# Reshaping a minibinder for a halobacterial cupin

Our target was a cupin domain-containing protein from Halobacteria.

Target sequence: MGYSKVSLDEVEAHRLEEPERTILPIGVELRPAKMRPSVWEYEAGETSNRHRQREQEELYVPLAGRFEVAIAGNEGGEDGTGDEELLELETGDYLVVDPETTRQLTAVTDGRILVVGAPNVTDDGVVVD

Starting minibinder: MNDEEMDKGIEEVIDEMKPKMTPEQVKKVRMLLKIFANIDGFGMTVDQLIKNLEVAAGFKFSEERKERVKKIFQ

A model of the two together, with the target as the first chain:
Amino acid sequence: MGYSKVSLDEVEAHRLEEPERTILPIGVELRPAKMRPSVWEYEAGETSNRHRQREQEELYVPLAGRFEVAIAGNEGGEDGTGDEELLELETGDYLVVDPETTRQLTAVTDGRILVVGAPNVTDDGVVVD
Amino acid sequence: MNDEEMDKGIEEVIDEMKPKMTPEQVKKVRMLLKIFANIDGFGMTVDQLIKNLEVAAGFKFSEERKERVKKIFQ
Repeated sequence: MGYSKVSLDEVEAHRLEEPERTILPIGVELRPAKMRPSVWEYEAGETSNRHRQREQEELYVPLAGRFEVAIAGNEGGEDGTGDEELLELETGDYLVVDPETTRQLTAVTDGRILVVGAPNVTDDGVVVD
Repeated sequence: MNDEEMDKGIEEVIDEMKPKMTPEQVKKVRMLLKIFANIDGFGMTVDQLIKNLEVAAGFKFSEERKERVKKIFQ
């Protein structure tokens, strides 16, 4: 039984053009069989895609800073303007979002957040716009 | 889809594009494909991946090439 390990200091950050966001792609080094981990680096005010996942649940764990997560109704319902629930996340908080639930993350401060999707499937995200 | 088939697909697409790219562009394209293959993309779609690939490669992809990229991840 093996393992893989990477320290965040060893991972090069990459700036994506769409969405405009910085990723620390720990999953490329770790390559887990059953999950897809990533670390995302935000500047205050930056947002994720407003999106849902088809199969994956996602675990959100702030590593630094504060975030807000806008959550629409369960089971894939798309919220209308004003129907969203806003959750605050900071270090020490843990959030799981079910598949089909529409969510969008906004950084309140500069920050970093670990996001882990499971099961390990590609192209699972659906942008809601 | 297994990791070996996906890795092979990634390298085939890169090999087809290499004549049009600098080594630095190849490195960026490969990393983007590996990112999409291995990490939770917080809702990033294959269509968004393709836009990132075009920027990194420095040219627009034909519809045929876009379809080959999409098939890597199916």

Every structure and every effect of a mutation here was inferred from computer predictions, not measured.

## The central loop and helix 3

We began with I39A in the binder's central loop, where isoleucine lay against target I23, P25, G27 and S38. The variant was predicted to keep about the affinity of the starting design and was not carried forward. Alanine gave up that packing but kept a backbone hydrogen bond to target R36, so the larger side chain seemed dispensable.

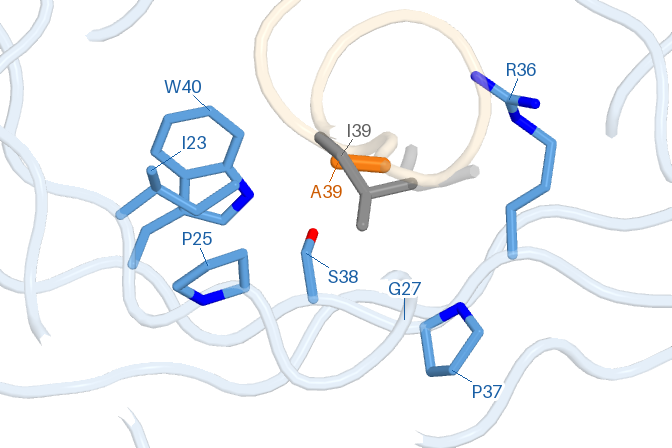
I39A near target I23, P25, G27 and R36, with the old side chain gray, the new one orange and target residues blue. Each close-up shows one of several predicted models, with close polar atoms joined by dashes; the description keeps to bonds found in a majority of the models.

N52R replaced a helix 3 asparagine that hydrogen-bonded to the backbone of target E17 and E18. In the modelled complex, this was an affinity-reducing change. Arginine kept those bonds but sat close to target R21, and the two positive charges probably repelled each other.

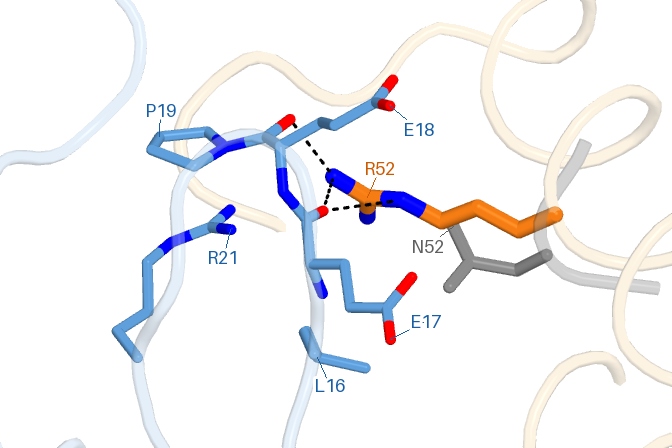
N52R beside target E17, E18 and R21.

Next came D40K with G43K. Binder D40 hydrogen-bonded to target R36, S38 and G117, while G43 only grazed the target around H51 and Q53. The result was a looser predicted binder than the starting design. It could not be placed reliably on the target, so no contacts explained the loss.

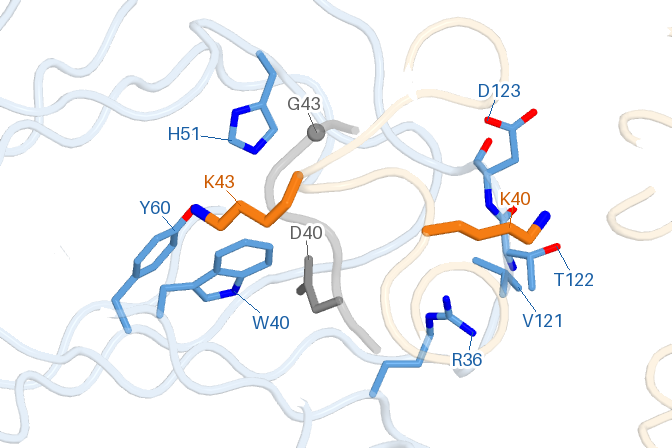
D40K and G43K laid onto the earlier design's pose, near target R36, W40, H51 and D123.

V46N and N52M changed helix 3 where it rested on target D123 and E17, respectively. The sequence containing them was predicted to bind more loosely. Binder N46 hydrogen-bonded to target D123, while M52 lay against target L16. Losing asparagine's bonds to the target backbone may have hurt, though neither mutation was tested alone.

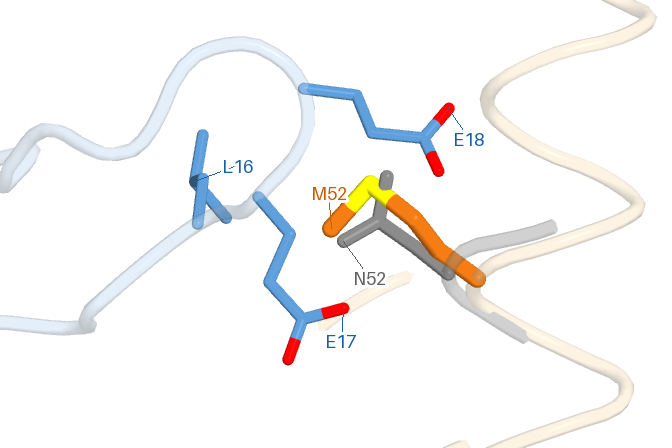
N52M beside target L16, E17 and E18.

## Helices 1 and 2 and the adjoining loop

I35K, N38L and G43R came together. Binder I35 nestled among target H14, I23 and P25, N38 hydrogen-bonded to target R31, and G43 made only glancing contact. In the prediction, this variant engaged the target far less strongly than the starting design did. No trustworthy arrangement emerged; a charge on a largely nonpolar patch was one possible cause among several.

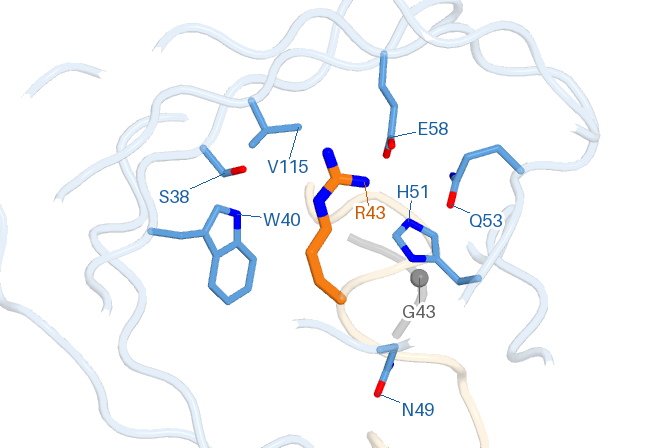
G43R laid onto the earlier design's pose, near target W40, H51, Q53 and E58.

I35M put methionine on that same patch of target H14, I23 and P25. It left the binder's computed hold about as it was, and isoleucine stayed. Methionine traded target I23 for V28, suggesting that another sizeable nonpolar side chain could do the job.

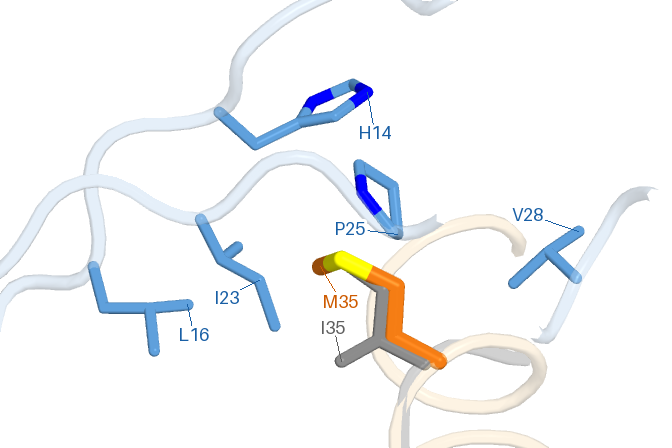
I35M among target H14, I23, P25 and V28.

Over in helix 1, D3M replaced an aspartate that formed a salt bridge with target R31. The variant was expected to keep roughly the same affinity and was set aside. Methionine still lay against that arginine, and binder M1 reached target T122. The salt bridge apparently mattered little, or the packing made up for it.

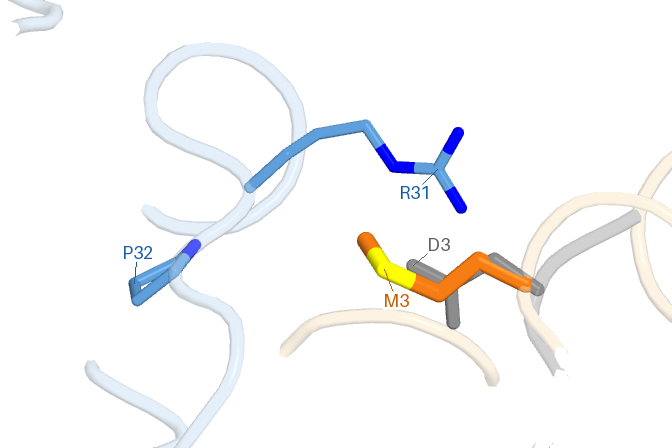
D3M beside target R31 and P32.

F36Y and F42D changed two phenylalanines, the first resting on target D123 and the second on target W40 and S48. In the modelled complex, the pair enhanced affinity, and this became the best design so far. Binder Y36 added a hydrogen bond to target D123. Binder D42 formed a salt bridge with target R21 and hydrogen bonds with target H51 and Y60, despite approaching the acidic E58. That site plausibly suited a carboxylate better than a bare ring, but the credit could not be divided between the mutations.

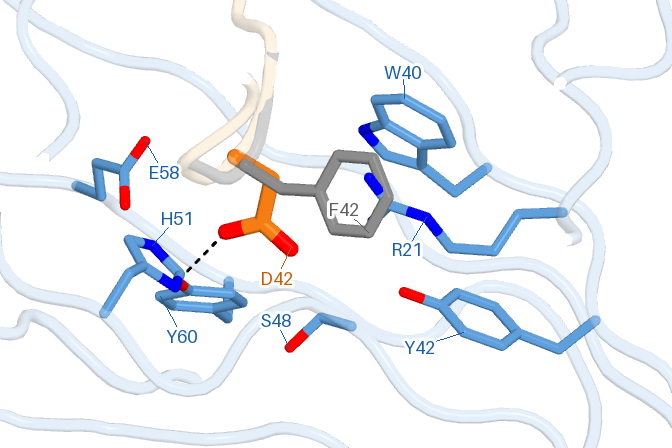
F42D among target R21, W40, H51, E58 and Y60.

On that design came Y36F, I39A and D40N. Binder Y36 hydrogen-bonded to target D123, I39 touched target P25 and G27, and D40 sat near the like charge of target E58. The result was a tighter predicted binder, and all three mutations were carried forward.

Binder F36 lost the tyrosine's hydrogen bond, and A39 still touched target P25. Binder N40 now hydrogen-bonded to target E58 and the backbone of R36 and P37. A neutral amide can donate a hydrogen bond to a carboxylate that would repel aspartate. That was a likely explanation, though D40N was not isolated.

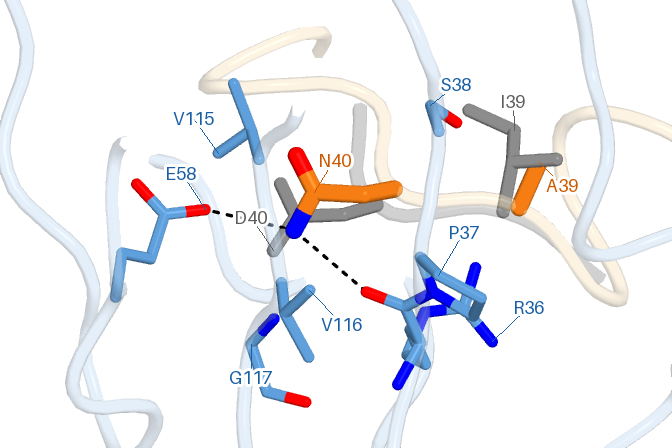
D40N and I39A near target R36, P37, S38 and E58.

I35R, N38D and N40R introduced charges where the binder had met the target's I23 patch, R31 and E58, respectively. This sequence was predicted to bind far more loosely than the best design so far. Its placement was too uncertain to interpret, although two bulky arginines may have been hard to accommodate.

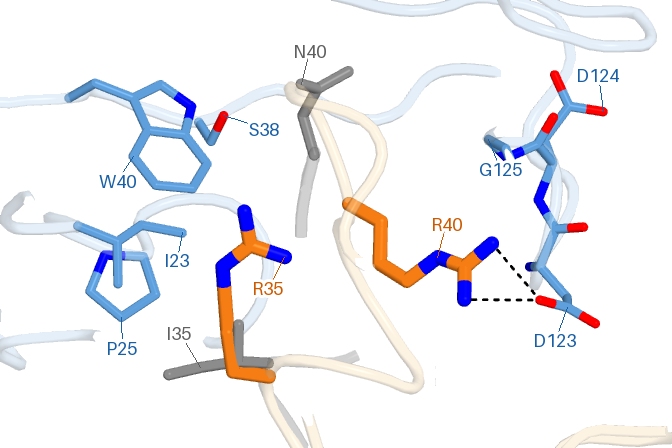
N40R and I35R with target I23, P25, S38, W40 and D123.

A37E changed a helix 2 alanine whose backbone hydrogen-bonded to target R36. As modelled, the variant engaged the target about as strongly as the best design so far did, and it was not kept. Glutamate preserved that bond and added a salt bridge to target R31. Perhaps the cost of shedding water offset the attraction.

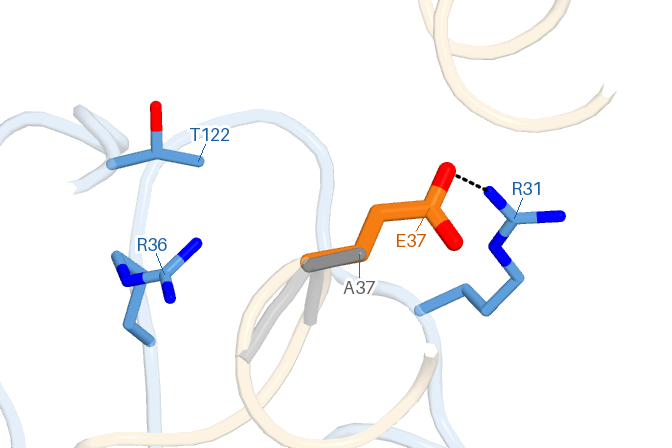
A37E near target R31, R36 and T122.

N38L and N40S replaced two asparagines, one hydrogen-bonded to target R31, the other fitted against target R36, P37, S38 and V115. The pair left the binder's predicted hold looser. Leucine packed without the hydrogen bond. Serine still bonded to target S38 and E58 but lost the packing and the bonds to target R36 and P37, while binder D42 lost its bonds to target H51. A thinner polar network seemed the likely cause.

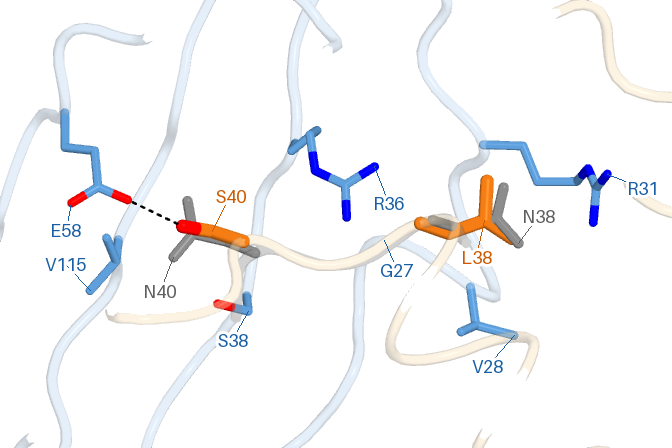
N40S and N38L near target V28, R31, S38 and E58.

I35S, N38L and D42Y altered the residues that met the target's I23 patch, R31 and R21, respectively. This variant was predicted to suffer a large loss of affinity. Serine scarcely reached the patch, and leucine again lacked the hydrogen bond. Tyrosine settled against target W40 and H51 but gave up the salt bridge to target R21. Any of these losses could have contributed.

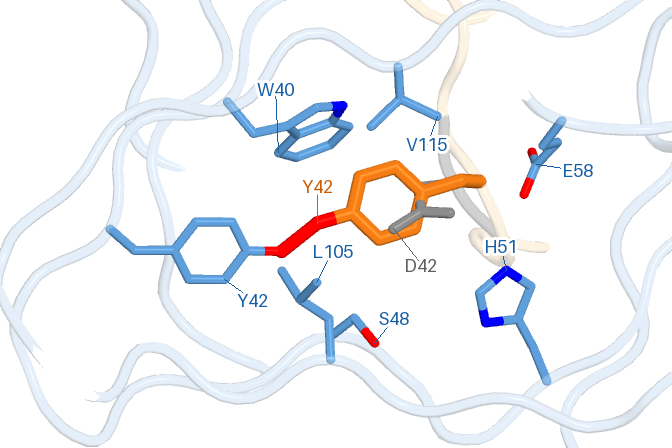
Binder D42Y among target W40, Y42, S48 and H51.

F36V, on its own, removed the ring that lay against target D123. In the modelled complex, this change reduced affinity sharply. Valine kept the backbone hydrogen bond to target R36 but no longer reached D123, and binder N40 lost bonds to the target backbone. The ring probably supplied packing and helped position the neighbouring loop.

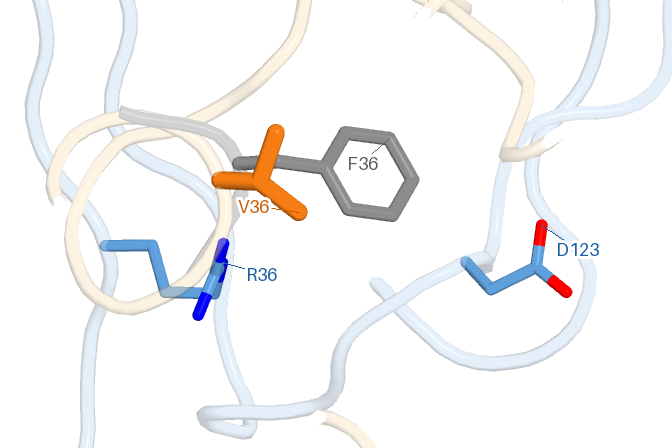
F36V beside target R36 and D123.

## The loop glycines

G41V changed a loop glycine that only brushed target R21 and W40. The result was a tighter predicted binder, which became the best design so far. Valine itself made little contact, but its neighbours shifted. Binder N40 gained a hydrogen bond to target W40 while letting go of R36, and binder D42 gained contacts with target S48 and N49. Valine restricts the backbone more than glycine does, so it may have favored a useful loop shape.

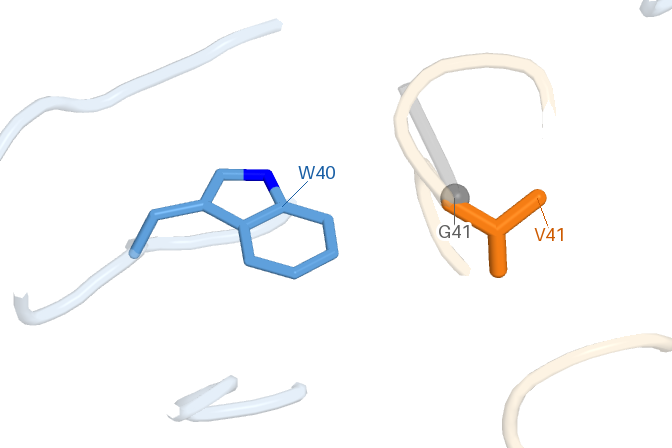
G41V beside target W40.

Two residues along, G43I replaced the glycine that skimmed target N49, H51 and Q53. The sequence containing it was predicted to bind far more loosely. Isoleucine pressed against target P19 and W40, but binder D42 lost its salt bridge to target R21, and both N40 and D42 lost contacts with target W40. The added bulk apparently pushed the loop away from its partners.

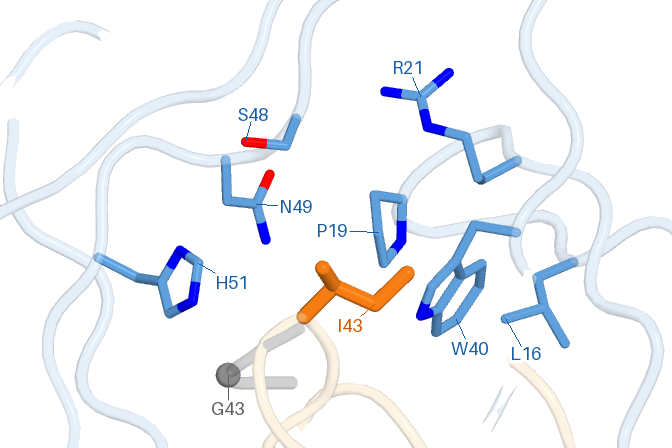
G43I near target P19, R21, W40 and N49.

## The flanking helices

M6N, A37E and V46N spanned three helices. Binder M6 rested on target T122, the A37 backbone bonded to target R36, and V46 lay against target D123. In the prediction, the variant engaged the target less strongly than the best design so far did. Binder N6 found no lasting contact, E37 formed no salt bridge, and N46 lacked valine's backbone hydrogen bond. Since A37E alone had made little difference earlier, the two asparagines were the likelier cause.

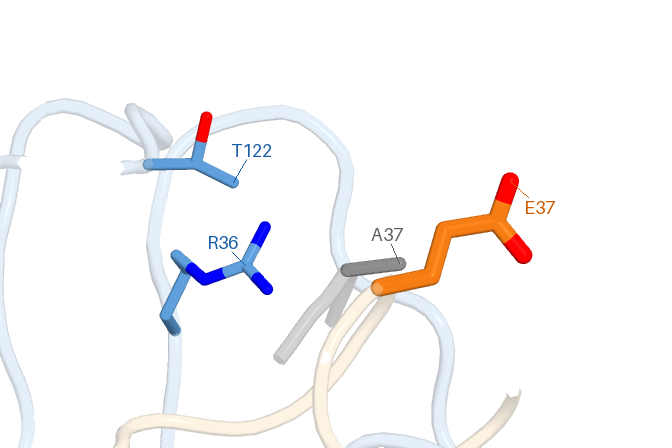
A37E near target R36 and T122.

M31R replaced a helix 2 methionine that lay on target H14 and V28. It left the binder's computed hold about as it was and was not adopted. The new arginine formed salt bridges with target E12 and E29, but binder D42 lost its bridge to target R21. Gains and losses may have cancelled.

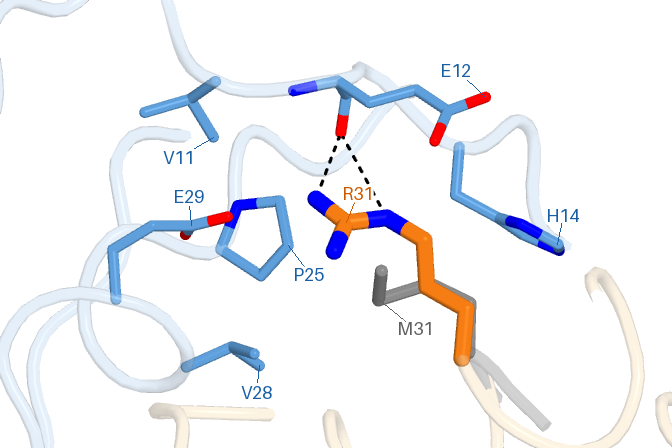
Binder M31R near target E12, H14, V28 and E29.

## The interface as a whole

The best design overall carried I39A, D40N, G41V and F42D, and its predicted binding was far stronger than that of the starting design.

Final sequence: MNDEEMDKGIEEVIDEMKPKMTPEQVKKVRMLLKIFANANVDGMTVDQLIKNLEVAAGFKFSEERKERVKKIFQ

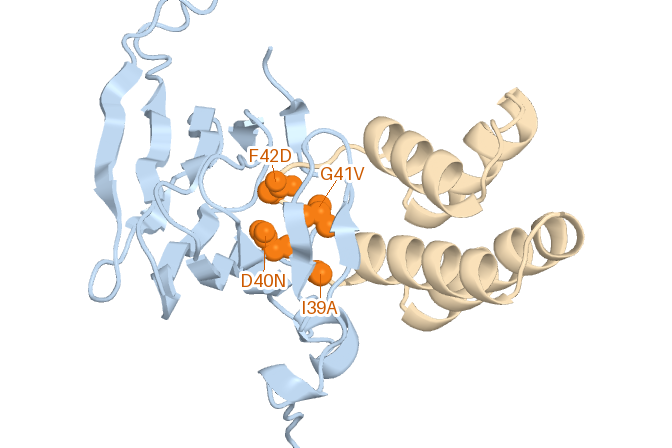
The whole final complex, with the target pale blue, the binder pale orange and side chains that differ from the start as orange spheres.

So what did this target want from a binder? The predictions favored a loop with well-placed polar groups: asparagine at binder position 40, facing target E58 and the backbone around P37, and aspartate at 42, facing target R21. Both arrived alongside other mutations, so their individual roles remained inferences. Single mutations supported valine at 41 and glycine at 43, probably for the shape they gave the loop.

On helix 2, the predictions favored an aromatic ring at 36 against target D123, and isoleucine or methionine at 35 on the patch around target P25. Alanine sufficed at 39 in the loop. Keeping binder N52 was favored too, as were N38 and V46, though those two were only changed in combinations.

The clearest things to avoid were shrinking the ring at binder position 36 to valine, adding bulk at 43, and placing arginine at 52 near target R21. Variants with long positive side chains at 35 or 40 also fared poorly, always in company with other mutations. Extra salt bridges from binder positions 31 and 37 brought no predicted gain.